The target was ribonuclease VapC from a Geodermatophilaceae bacterium.

Target sequence: MTRVLLDANVFLHAIGSDAVLRPACRRVLSMVEAGELVGEASALIVDEIVHVRNRRLGDRQQAVADGTAAAALCLLHPVAQEDVEAAMGLFVEAPRLQMRDAIHAAVARRYGLSVVLSRDRGFDGIPGLRRVDPADVEAIAALVAGSG

Starting antibody Fv, numbered sequentially along each chain: VH: QVQLQQSDAELVKPGASVKISCKASGYTYTNLAMHWAKQKPEQGLEWIGYIIPGTGIAKYNEKFKGKATLTADKSSSTAYMQLNSLTSEDSAVYFCKRGGMSHWGQGTTLTVSS VL: DIQMTQSPASLSVSVGETVTITCRASENSDYLLAWYQQKQGKSPQLLVYAGDNLADGVPSRFSGSGSGTQYSLKINSLQSEDFGSYYCQHGFFSPSTFGGGTRLEIK

Co-folded model of the target and the binder:
Amino acid sequence: MTRVLLDANVFLHAIGSDAVLRPACRRVLSMVEAGELVGEASALIVDEIVHVRNRRLGDRQQAVADGTAAAALCLLHPVAQEDVEAAMGLFVEAPRLQMRDAIHAAVARRYGLSVVLSRDRGFDGIPGLRRVDPADVEAIAALVAGSG
Amino acid sequence: QVQLQQSDAELVKPGASVKISCKASGYTYTNLAMHWAKQKPEQGLEWIGYIIPGTGIAKYNEKFKGKATLTADKSSSTAYMQLNSLTSEDSAVYFCKRGGMSHWGQGTTLTVSS
Amino acid sequence: DIQMTQSPASLSVSVGETVTITCRASENSDYLLAWYQQKQGKSPQLLVYAGDNLADGVPSRFSGSGSGTQYSLKINSLQSEDFGSYYCQHGFFSPSTFGGGTRLEIK
């Protein structure tokens, strides 16, 4: 089955209000839930989800519930010191890449992932990783077809 | 190979409690949710809730709060569902299902009879 | 919680017929809808996920369709092994809910 790194924004869009990204990210997460893709992520996505949801809602319990739902759906990988060190190198070399995303990329590479599902073009050009936009129906279908 | 093995059928008296197990084998990721569902004879499926074995965090269908308690043994990849204050309405087949994969346990038949 | 209304509750049909089962969500499901087949005495098996995607190994005579609040499962040219029960499920970001089921019986 095709293994993919999930960006925190895939989950955030799935519970957000964007008329295009909400259904697109929900479809992708349904594929992960069904086992048609292996959804993986760094543990840092839980921190990002809880942070954003708490800011937006002002409800700590609901923010944790949202982060818990993301954790329940995918395989979480620890963030080690070596990932942060590798991420700092990626961050220096890729001016469009945010540091949090650099950590996600470093974890993906250490665990042998070659595909990241993200709308953030900052992931473009990272050696060993291919960004697939969760709204790109054809590209997503190709990932699922390769997982059988 | 991932397998979900549930405990054997139970015959119990009204008012008792029962604990049903679901052991995952073949691989152990403790952050993946274990879901539970109920199916009464000749009726549909009802979702009970899930537990995340590594953290012990559980979420319940409101209908089953107080009836079902979900737990997990972090080291053995085994999830448990305890059903309390049993009545004949609790007689059903109970299934576990692993999150992130479309795998179901074989079901555990519970019969509550005097 | 989202409510799932599934119809019909039962159908009596012959091999070779085409069957359509429907599921209405009380609010927009946005493709968080799956279809399961359950043969008597067995565990449910995934047929369709994300509203319209066939699970691996499912025959092409099955298809899912729909969006928003209305979804359908279609079985073209029914085979003898297709008899059993069918359920829709709204999932992800609990609570998950099942439709009431459709029992498909041989005529």

All structures and binding effects described here were predicted by computer, not measured.

The first design carried light p.Ala50Trp, at a CDR-L2 alanine that grazed target Arg27 and Ser30. Predicted affinity decreased sharply, and the starting antibody remained the running best. The variant could not be placed reliably, but a bulky indole probably had too little room against this helix.

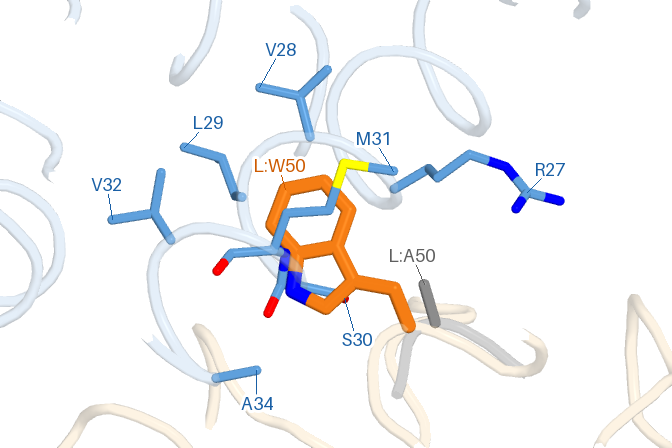
Light p.Ala50Trp is overlaid on the earlier pose near target Arg27, Ser30 and Met31, with the old side chain gray, the new one orange and the target blue. The close-ups each come from a single predicted structure, whose polar contacts are dashed; some don't hold up in repeat predictions, and the text doesn't count them.

Light p.Gly91Tyr replaced a CDR-L3 glycine that just reached target Glu33. The modelled interaction got weaker, and the substitution was dropped. No dependable pose emerged; the ring may have crowded the interface or strained a loop shaped around glycine.

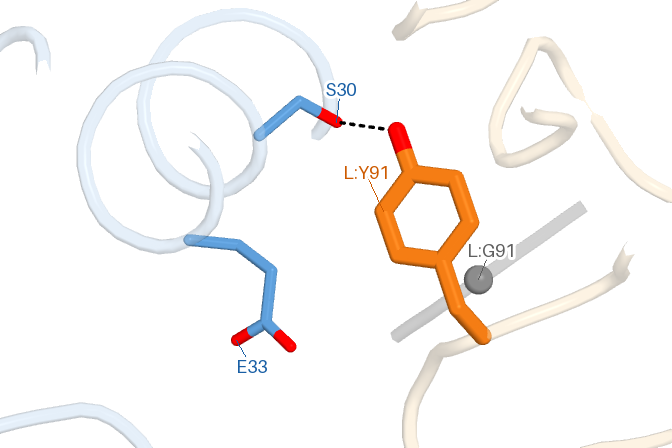
Light p.Gly91Tyr is shown with target Ser30 and Glu33.

Next came light p.Ser29Ile + p.Ser94Leu. Light Ser29, in CDR-L1, brushed target Arg26, while light Ser94, in CDR-L3, had no stable contact. Predicted affinity increased, making this the running best. The light Ile29 backbone hydrogen-bonded to target Arg26 and light Leu94 skimmed the same arginine, although light Tyr31 lost its backbone bond to target Ser30. The larger side chains may have steadied their loops, but neither could be credited alone.

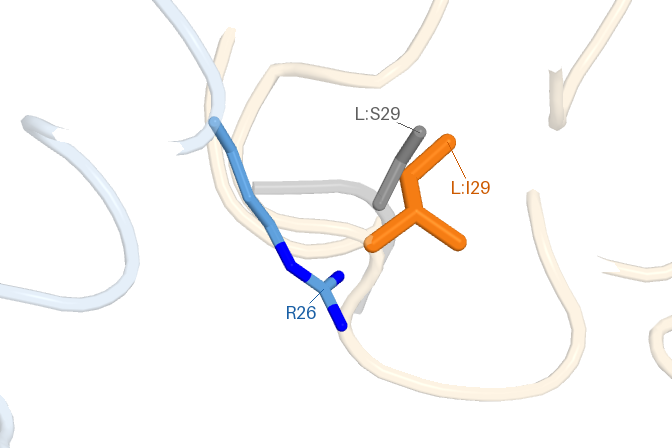
Light p.Ser29Ile is shown with target Arg26.

In light p.Asp56Asn + p.Phe92Arg, the CDR-L2 aspartate had sat near the like-charged target Glu36, and the CDR-L3 phenylalanine had rested against target Leu29, Ser30, Glu33 and Leu73. The modelled interaction got much weaker, so both were discarded. The pose was uncertain and the effects inseparable, though placing a charge between leucines seemed the likelier cost.

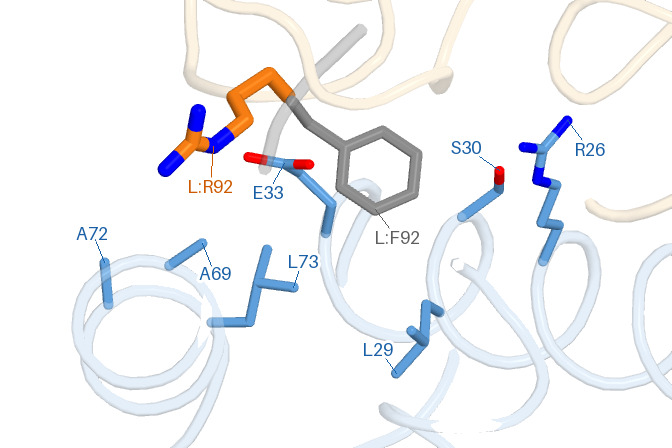
Light p.Phe92Arg is shown among target Leu29, Ser30, Glu33 and Leu73.

Heavy p.Gly100Ala altered a CDR-H3 glycine whose backbone hydrogen-bonded to target Glu33. Predicted affinity hardly moved, and glycine stayed. The alanine only grazed that glutamate, while heavy Tyr29 gained target Val38 and heavy Asn31 lost target Ala71 and Leu76. These shifts may have offset one another.

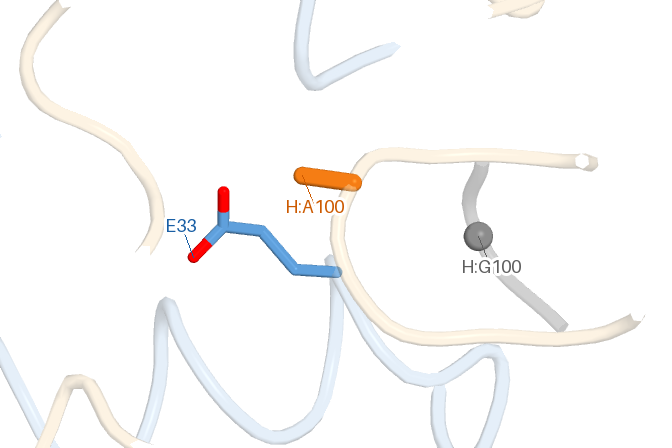
Heavy p.Gly100Ala is shown by target Glu33, with the old binder overlaid on the new pose.

Light p.Ala55Lys lengthened a CDR-L2 residue that had scarcely met target Glu36. The modelled interaction got stronger, and this design became the running best. The lysine formed a salt bridge with target Glu36 and a hydrogen bond to the target Ala34 backbone. Its reach and positive charge probably suited this acidic loop well enough to outweigh the contacts heavy Asn31 lost elsewhere.

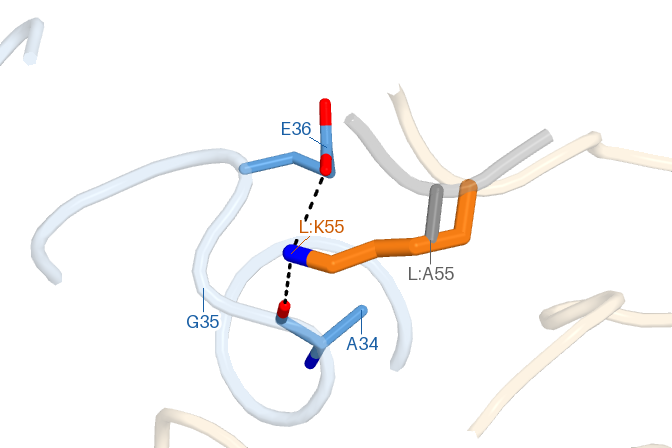
Light p.Ala55Lys is shown with target Ala34, Gly35 and Glu36.

Light p.Ile29Gln + p.Phe92Trp changed both the residue whose backbone bonded to target Arg26 and the ring lying on target Leu29, Ser30, Glu33 and Leu73. Predicted affinity decreased, and neither was kept. The glutamine preserved the backbone bond, but the tryptophan missed target Ser30, and heavy Gly100 lost its bond to target Glu33. An oversized ring could explain this, although the glutamine may have contributed.

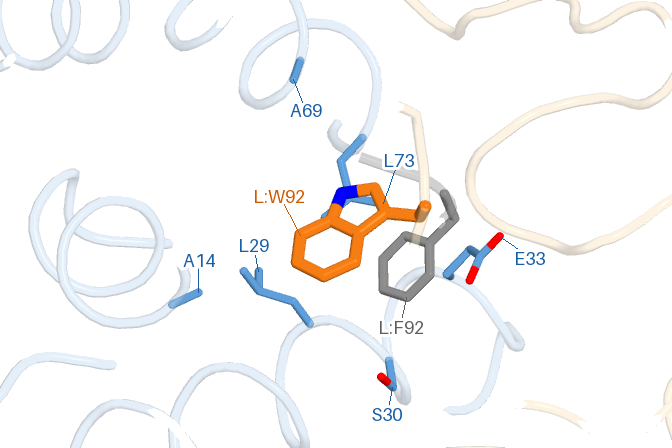
Light p.Phe92Trp is shown with target Leu29, Ser30, Glu33 and Leu73.

Heavy p.Met101Ser shortened a CDR-H3 residue that leaned on target Gly35 and shared a backbone-to-backbone hydrogen bond with target Glu33. With it, predicted affinity increased, giving a new running best. The serine kept the bond but left target Gly35, and heavy Ser102 lost its own bond to target Glu33. Meanwhile, heavy Tyr29 and Asn31 regained contacts along target Cys74 to Leu76, so the smaller side chain perhaps let the heavy chain settle more closely.

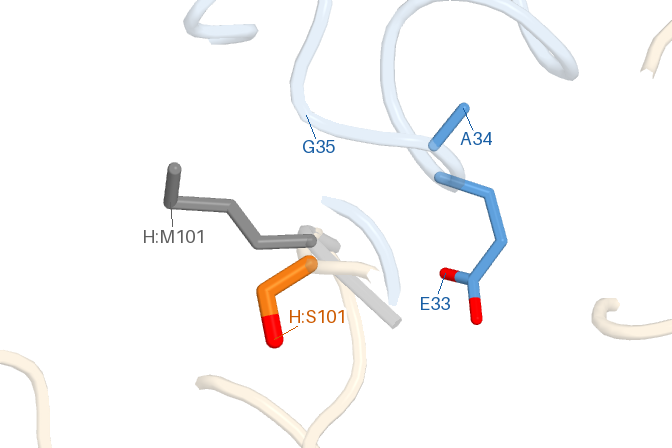
Heavy p.Met101Ser is shown with target Glu33, Ala34 and Gly35.

Light p.Phe92Leu, on its own, replaced the ring covering target Leu29, Ser30, Glu33 and Leu73. A weaker modelled interaction followed, and phenylalanine was retained. Leucine held these contacts except for target Ser30, while heavy Ala33 and Tyr50 parted from target Ala72. Hydrophobicity alone was apparently insufficient, and the flat ring probably fitted better.

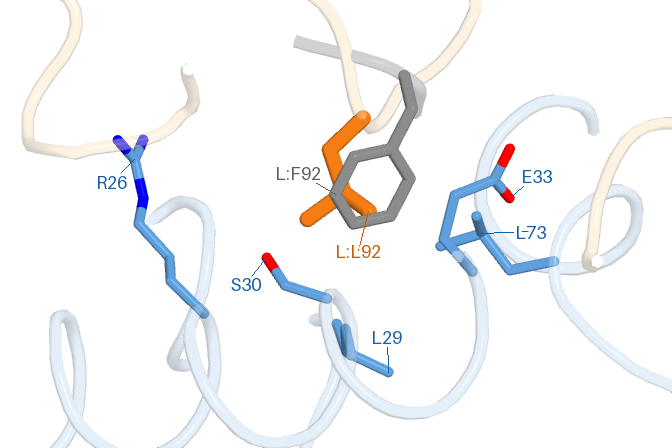
Light p.Phe92Leu is shown with target Leu29, Ser30, Glu33 and Leu73.

Heavy p.Gly100Ala then returned, now beside heavy Ser101, with the glycine backbone still bonded to target Glu33. Predicted affinity was again essentially unchanged, and the running best stood. This time the alanine kept the bond and touched target Val32, while light Phe93 traded target Ile15 for Leu73. A methyl group seemed tolerated without adding much.

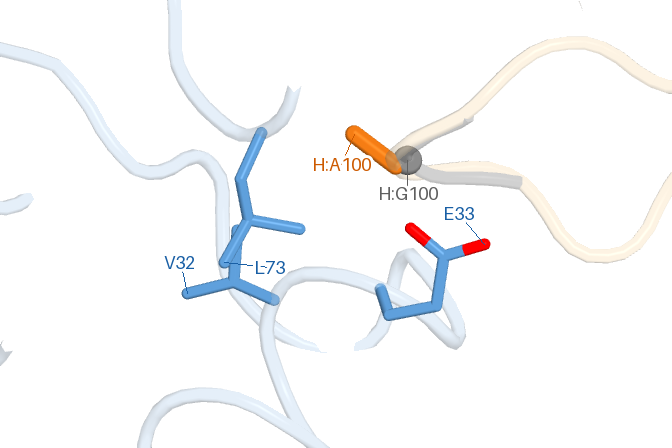
Heavy p.Gly100Ala is shown with target Val32, Glu33 and Leu73.

Light p.Gly51Val changed a CDR-L2 glycine with no lasting target contact. Predicted affinity decreased steeply, and valine was not adopted. It made no stable contact either, but light Asn28 lost its backbone bond to target Arg22, light Asp30 left target Pro23, and heavy Tyr50 left target Ala72. The effect was presumably indirect: glycine allows backbone angles that branched valine resists, so the neighbouring loops may have shifted.

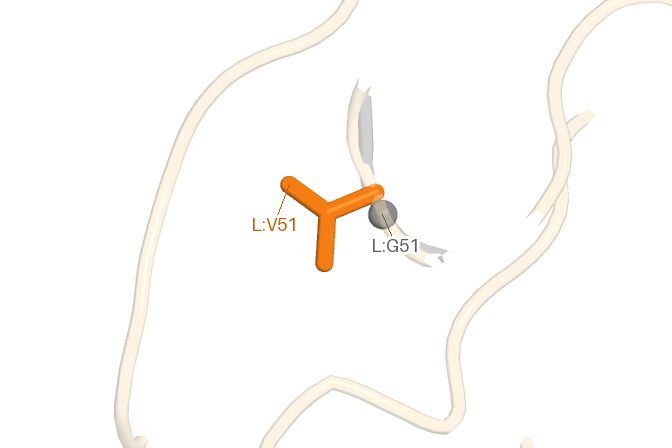
Light p.Gly51Val is shown, with no target residue near enough to draw.

Light p.Tyr49Arg replaced a framework tyrosine spread across target Ser30, Met31, Ala34 and Glu36. The modelled interaction got far weaker, so tyrosine stayed. The arginine touched only target Glu36, forming a salt bridge, while light Lys55 lost its bridge there and its bond to target Ala34. The new charge apparently displaced an existing partner while sacrificing broad aromatic contact.

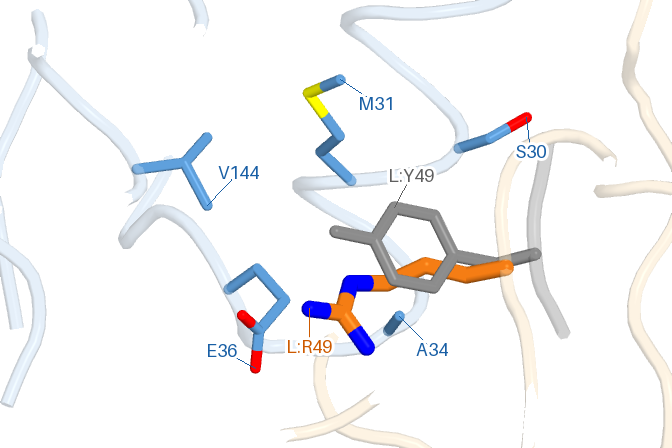
Light p.Tyr49Arg is shown with target Ser30, Met31, Ala34 and Glu36.

Light p.Phe92Tyr added a hydroxyl to the ring seated on target Leu29, Ser30, Glu33 and Leu73. Predicted affinity decreased, leaving the running best in place. Tyrosine retained only target Glu33, and heavy Ala33 and Tyr50 again lost target Ala72. The polar tip was probably hard to accommodate beside the leucines.

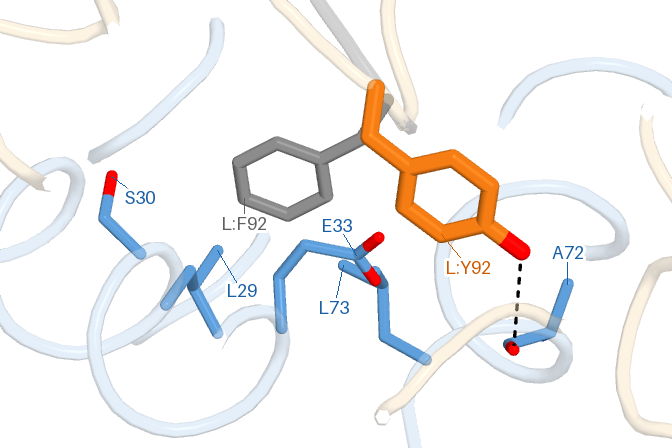
Light p.Phe92Tyr is shown with target Leu29, Ser30, Glu33, Ala72 and Leu73.

Light p.Asp56Arg reversed the charge of a residue that by then only skirted target Glu36. The modelled interaction stayed about as strong, and the substitution was not carried forward. The arginine hydrogen-bonded through its backbone to target Glu36 and also bonded to the target Val144 backbone, but heavy Ala33 and Tyr50 lost target Ala72. Gains and losses may have cancelled.

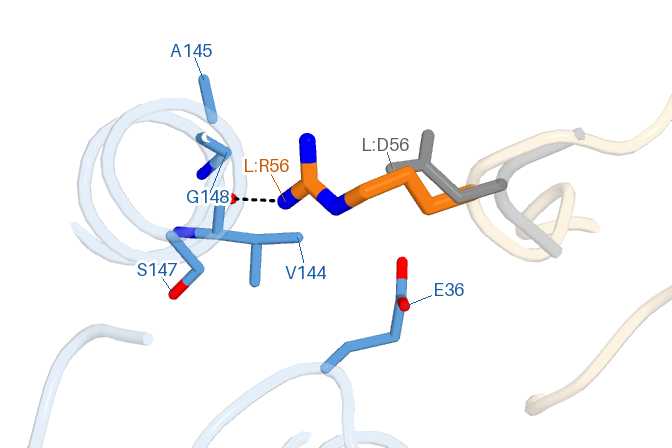
Light p.Asp56Arg is shown with target Glu36 and Val144.

The best design overall combined light p.Ser29Ile + p.Ala55Lys + p.Ser94Leu with heavy p.Met101Ser. Its predicted affinity was far above the starting antibody's, and its interface was modelled with confidence.

Final sequences: VH: QVQLQQSDAELVKPGASVKISCKASGYTYTNLAMHWAKQKPEQGLEWIGYIIPGTGIAKYNEKFKGKATLTADKSSSTAYMQLNSLTSEDSAVYFCKRGGSSHWGQGTTLTVSS VL: DIQMTQSPASLSVSVGETVTITCRASENIDYLLAWYQQKQGKSPQLLVYAGDNLKDGVPSRFSGSGSGTQYSLKINSLQSEDFGSYYCQHGFFLPSTFGGGTRLEIK

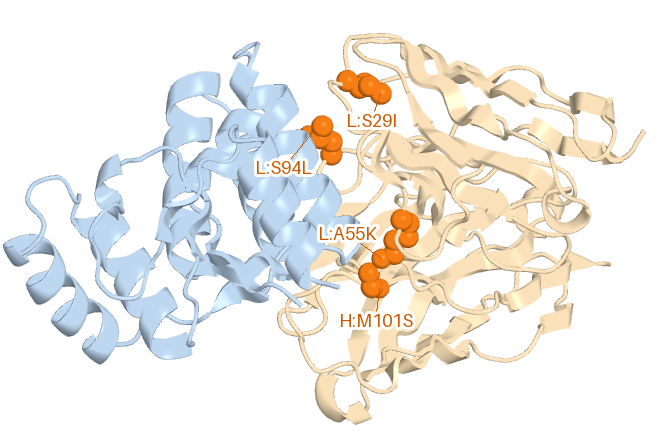
The final complex is shown with the target pale blue, the binder pale orange and the substituted side chains as orange spheres.

Against this target, the predictions favored aromatic coverage flanked by complementary charges. Light 92 did best as phenylalanine, over target Leu29 and Leu73, and light 49 as tyrosine, around target Met31 and Ala34. Lysine suited light 55, opposite target Glu36, while light Asp30 and Asp52, never varied, paired with target Arg22 and Arg27. Heavy Lys97 and the backbone of small residues at heavy 100 and 101 held target Glu33, and CDR-H1 lay along target Ala72 to Leu76. Isoleucine and leucine at light 29 and 94 were favored as a pair, near target Arg26.

The predictions argued against bulk at light 50 and 91, against valine for the glycine at light 51, and against trading either key ring for another side chain, even one offering a salt bridge.